The target is UPF0213 protein SAG0778 from Streptococcus agalactiae serotype V: MIKVPAYMYVLECSDGTLYTGYTTDVKRRLNTHNTGKGAKYTRARLPVKLLYSEAFNSKQEAMRAEALFKQKTRQAKLTYIKQHKNEQ

The starting binder is an antibody Fv: VH: QVQLVQSGAEVKKPGASVKVSCKAFGYNFTDYTIHWVRQAPGQGLEWVGWIFNLNGLTNYAQKFQGRVTMTRDTSISTAYMELSRLRSDDTAVYYCARDNWGGSGLDIWGQGTMVTVSS VL: DIQMTQSPSSVSASVGDRVTIACRASESTDTSFNWYQQRPGKAPQLLIYADILLASGVPSRFSGSGSGTDFTLTINSLQPEDFATYYCQQKSPRDYTFGGGTKLEIK

The site includes the target's E12 to T17 stretch, its L46 to L51 stretch, and helical surfaces around L30 and N34 and from R74 to K85. Binder residues are marked HC (heavy chain) or LC (light chain), unmarked residues are the target's, and numbering is sequential along each chain. All structures and binding effects here are model predictions, so experiments might disagree.

HC W50, in CDR-H2, rests against P47. Relative to the starting design, would HC W50Y be expected to raise or lower binding?

Raise it slightly, most likely, and this design becomes the parent, the best so far on which new mutations are made. Tyrosine keeps the proline contact, and HC S104 settles against E12. Either aromatic ring seems able to cover P47.

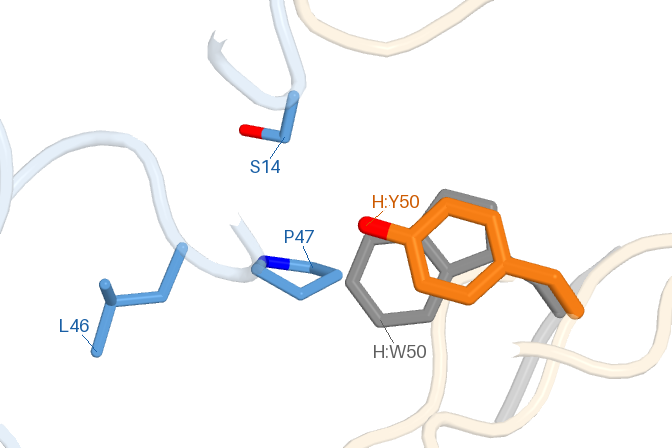
HC W50Y beside L46 and P47, with the old side chain gray, the new one orange and target residues blue. Here and below, any dashes link polar atoms that lie close in one sampled model; some don't hold up in repeat predictions, and the text doesn't count them.

HC S104 hydrogen-bonds to E12, LC D30 touches R74, and LC K91 forms a salt bridge with E12. Do HC S104T, LC D30N and LC K91S together tend to improve or spoil binding?

They are predicted to spoil it badly, so the parent stays. Threonine keeps the E12 bonds and asparagine still meets R74, but LC S91 only grazes S14, D15 and G16. The lost salt bridge is the likeliest cause, though this design cannot separate the three mutations.

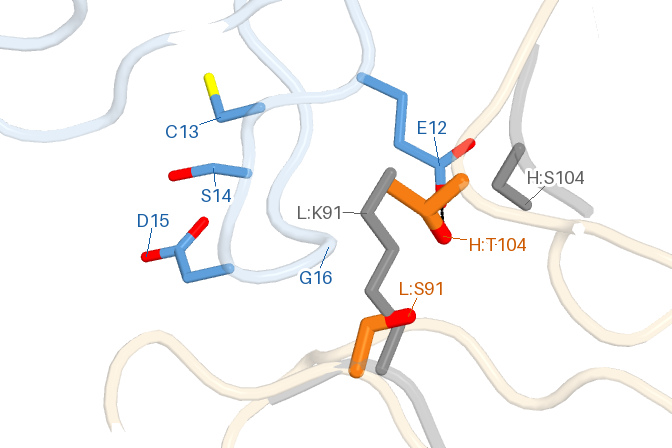
LC K91S and HC S104T beside the target's E12 to G16 stretch.

LC I52, in CDR-L2, lies against L78 and K82. True or false: with LC I52L, the design is predicted to bind less well than the parent.

True, and isoleucine stays. Leucine reaches the same residues, but HC S104 and LC K91 lose close packing with E12, even as LC D30 gains a salt bridge to R74. The different branching may shift how the antibody sits.

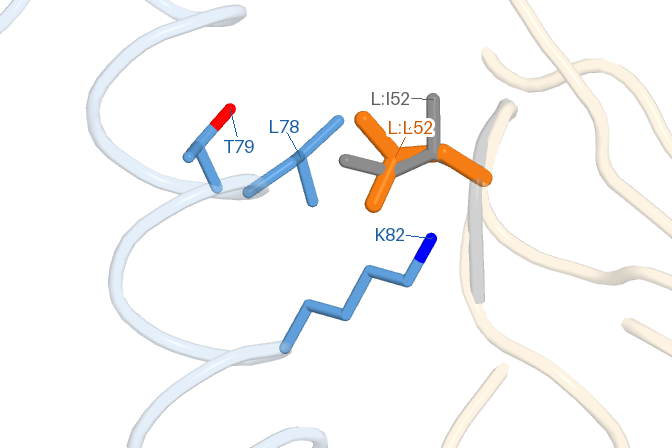
LC I52L beside L78, T79 and K82.

LC D30 touches R74, LC D51 pairs with that arginine's charge and meets L78, and LC P93 rests on D15. What do LC D30N, LC D51A and LC P93S do to the interaction?

They loosen it greatly in the prediction and are dropped. No reliable bound arrangement emerges, so there are no new contacts to read. Removing two negative charges near R74 is a plausible cause.

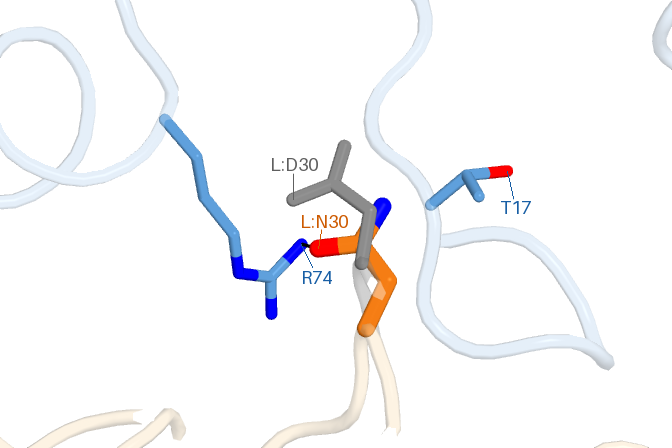
LC D30N beside T17 and R74.

HC Y50 covers P47, LC T31 makes a backbone hydrogen bond to R74, and LC K91 pairs with E12. Would HC Y50W, LC T31S and LC K91Q be expected to raise or lower binding?

Lower it sharply, most likely, so the parent stands. Tryptophan still covers P47, while LC S31 and LC Q91 bond to the backbones of D15 and S14, respectively. These neutral bonds may be poor compensation for the missing E12 salt bridge.

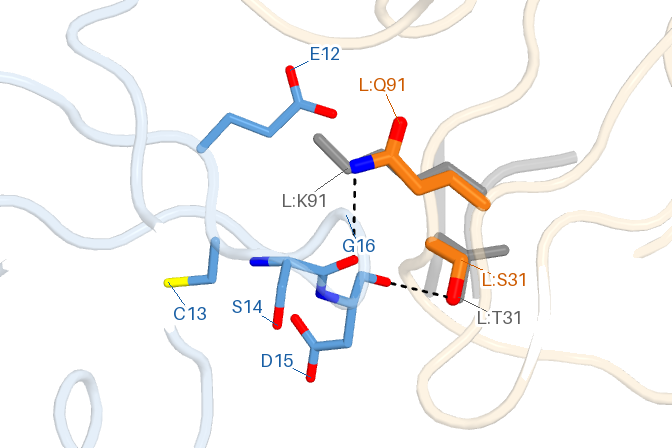
LC K91Q and LC T31S beside E12, S14, D15 and G16.

HC D99 lies against K49, HC G102 brushes L50, L51 and K85, and LC A50 skims E12, L51 and L78. Do HC D99S, HC G102V and LC A50L tend to improve or spoil binding?

They are predicted to spoil it severely, and none is kept. The antibody can no longer be placed with confidence. Larger side chains may crowd the interface, or K49 may miss its acidic neighbor, but neither idea is tested alone here.

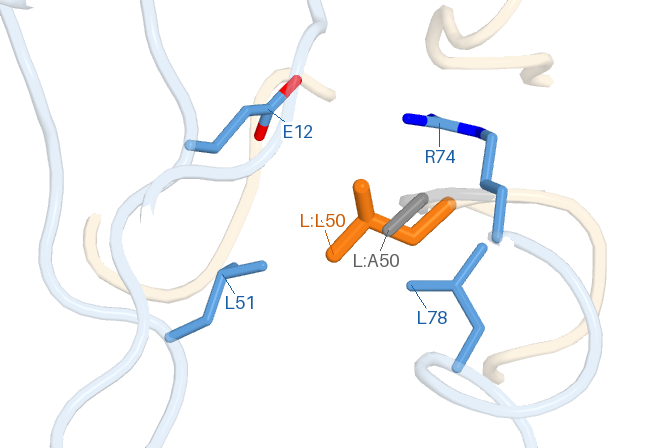
LC A50L among E12, L51, R74 and L78.

HC G102 makes only glancing contact around L50, and LC F33 has no lasting contact with the target. True or false: with HC G102Y and LC F33L, the design no longer binds as well as the parent.

False; it is predicted to bind better, and both mutations enter the new parent. Tyrosine reaches L30, and LC T31 gains contact with D15 and G16, although HC S104 loses a hydrogen bond to E12. Covering a hydrophobic leucine could explain the gain, but LC F33L might also help by repositioning CDR-L1.

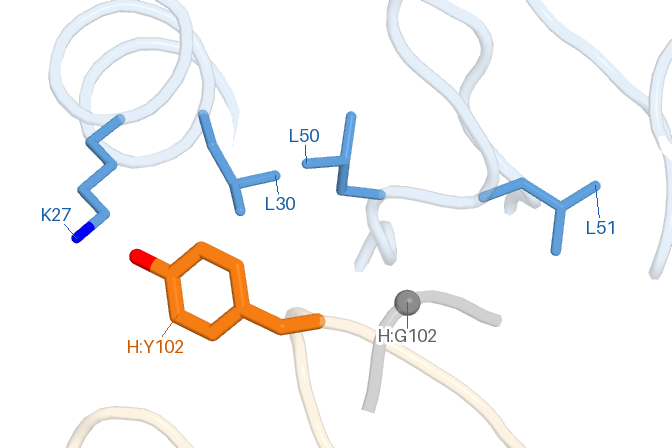
HC G102Y near K27, L30, L50 and L51.

HC G103, in CDR-H3, just brushes K49 and L50. What does HC G103M do to the interaction?

Nothing notable; the modelled interaction holds, and the parent keeps glycine. Methionine finds no stable partner. Elsewhere HC T33 gains a hydrogen bond to K49 while HC Y102 leaves L30, so gains and losses may cancel.

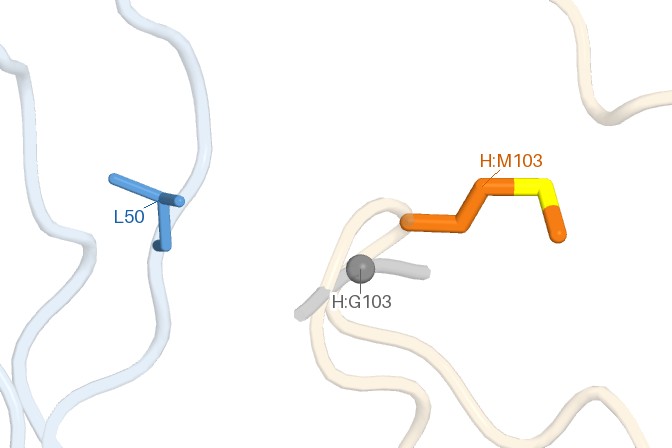
HC G103M near L50.

At that same glycine beside K49 and L50, would HC G103T be expected to raise or lower binding relative to the parent?

Neither; it would likely leave binding about the same, and glycine again stays. Threonine also fails to engage the target consistently. The position seems to have room for a side chain but little to offer these two.

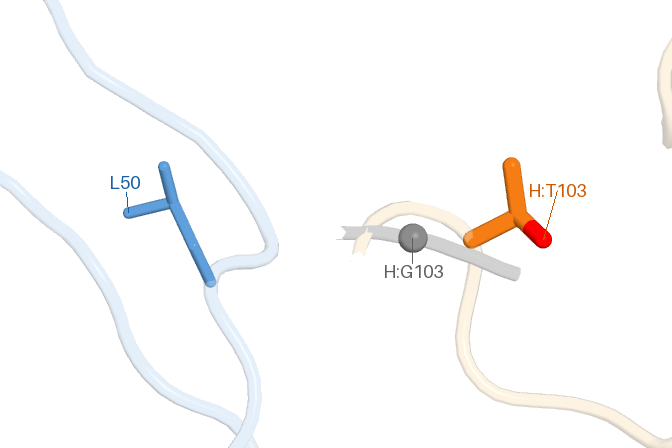
HC G103T near L50.

LC K91, in CDR-L3, touches G16 and pairs with E12, but also sits near the positive charge of K49. Does LC K91S alone tend to improve or spoil binding?

It spoils predicted binding badly, and lysine stays. Serine makes only faint contact with E12, D15 and G16, and HC W101 loses its backbone bond to L50. The salt bridge apparently outweighs any repulsion from K49, which fits both earlier designs that replaced this lysine.

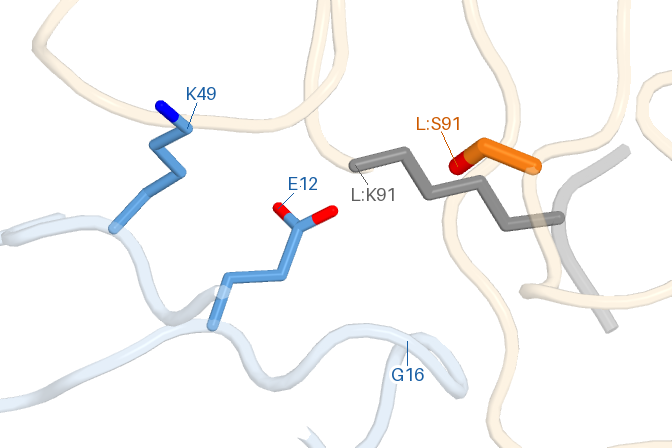
LC K91S beside E12, G16 and K49.

LC A50 sits against L51 in the present parent. True or false: with LC A50I, the design is expected to bind less well.

True, so alanine is retained. Isoleucine touches E12 and L78 as well as L51, but LC K91 loses its packing against E12. Extra bulk probably disturbs the arrangement around that glutamate, as leucine may have done earlier. More contact at one position need not mean a better fit overall.

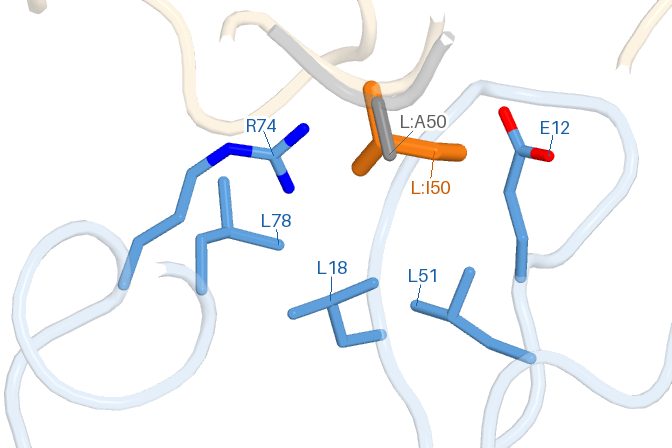
LC A50I among E12, L18, L51, R74 and L78.

HC Y50 covers P47, HC D99 forms a salt bridge with K49, and LC P93 rests on D15. What do HC Y50W, HC D99E and LC P93K do to the interaction?

They tighten it slightly in the prediction, and all three are carried forward. Tryptophan keeps P47, glutamate touches K49 without the salt bridge and approaches the like-charged E12, and lysine scarcely reaches D15. Those contacts do not explain the gain. It may come from new hydrogen bonds elsewhere, from HC T33 to K49 and between the backbones of HC G103 and L50, but no single mutation can take the credit.

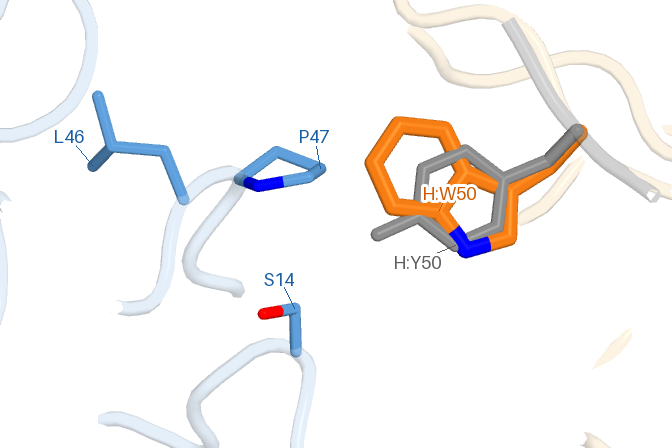
HC Y50W beside S14, L46 and P47.

LC S32, in CDR-L1, hydrogen-bonds to E12 and nestles against G16. Would LC S32Y be expected to raise or lower binding?

Lower it greatly, most likely, so serine stays. The prediction gives no dependable picture of the complex. A tyrosine ring is probably too large for this spot, and its hydroxyl would be poorly placed to take over the E12 bond.

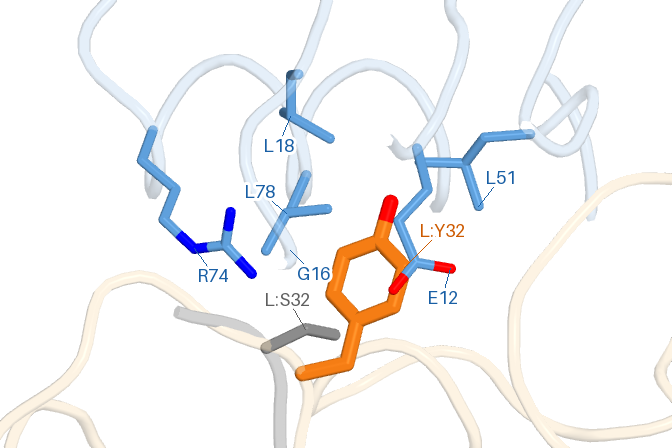
LC S32Y amid E12, G16, L18, L51, R74 and L78.

LC D51 forms a salt bridge with R74 and leans on L78. Does LC D51E tend to improve or spoil binding?

It is predicted to spoil it, and aspartate stays. Glutamate keeps the salt bridge but loses L78, while LC A50 slips off L51 and LC S32 off G16. With the charge unchanged, the added length seems to be what upsets the fit.

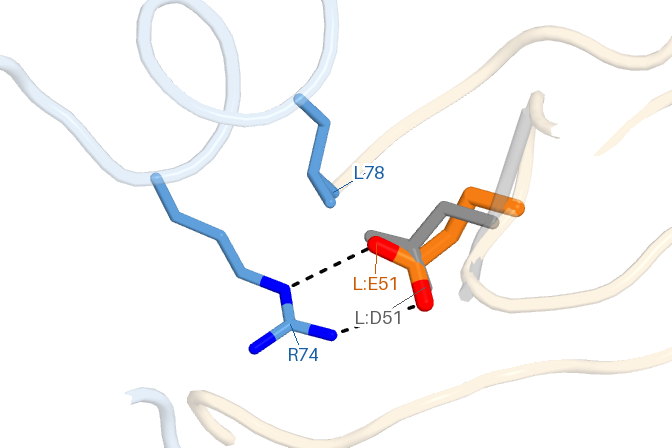
LC D51E beside R74 and L78.

LC T31 makes a backbone hydrogen bond to R74, and LC D51 engages both R74 and L78. True or false: with LC T31S and LC D51A, the design no longer binds as well as the parent.

True, it is predicted to bind less well, and neither mutation is kept. Serine preserves the backbone bond, but alanine holds neither R74 nor L78. That points to the missing aspartate, although a cost from LC T31S cannot be excluded.

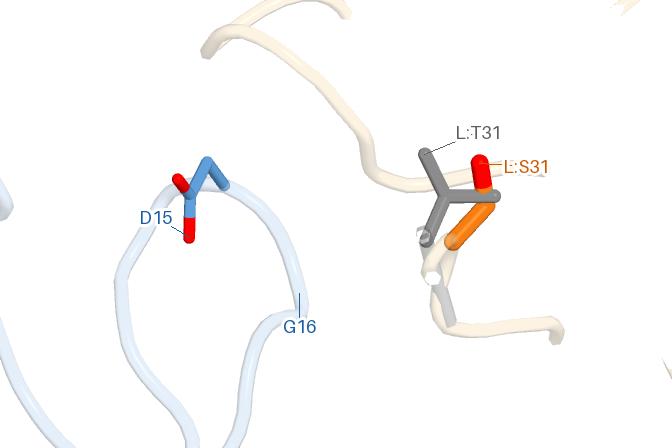
LC T31S beside D15 and G16.

The best design overall carries HC D99E, HC G102Y, LC F33L and LC P93K, with HC W50 restored, and is predicted to bind far better than the start: VH: QVQLVQSGAEVKKPGASVKVSCKAFGYNFTDYTIHWVRQAPGQGLEWVGWIFNLNGLTNYAQKFQGRVTMTRDTSISTAYMELSRLRSDDTAVYYCARENWYGSGLDIWGQGTMVTVSS VL: DIQMTQSPSSVSASVGDRVTIACRASESTDTSLNWYQQRPGKAPQLLIYADILLASGVPSRFSGSGSGTDFTLTINSLQPEDFATYYCQQKSKRDYTFGGGTKLEIK

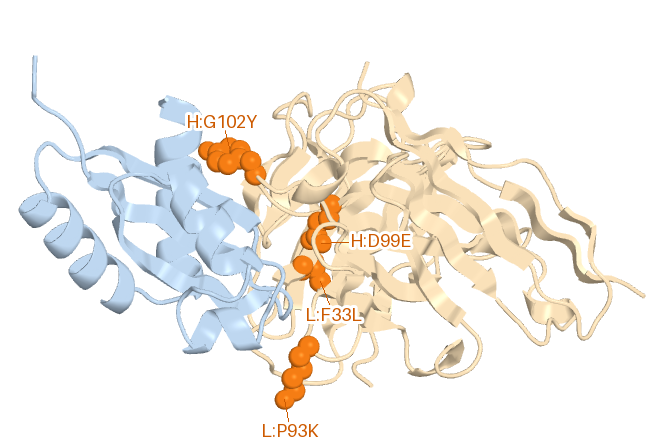
The final complex, with the target pale blue, the binder pale orange and side chains that differ from the start as orange spheres.

Against this target, the predictions favor two well-fitted charge pairs. The clearest is lysine at LC 91 facing E12, supported by hydrogen bonds from the small serines LC S32 and HC S104. The other is aspartate at LC 51 facing R74, where length appears to matter as well as charge.

Around these, the predictions favor closely matched hydrophobic surfaces: a small alanine at LC 50 against L51, isoleucine at LC 52 against L78 and K82, and tryptophan or tyrosine at HC 50 over P47. In CDR-H3, HC W101 covers L30 and, like HC G103, bonds to the backbone of L50. Tyrosine at HC 102 ends up against L50 and is favored together with leucine at LC 33.

The changes to avoid are neutralizing LC K91, lengthening or removing the acid at LC 51, adding bulk at LC 32 or LC 50, and swapping LC I52 for leucine. Methionine or threonine at HC 103 is tolerated but brings no predicted gain.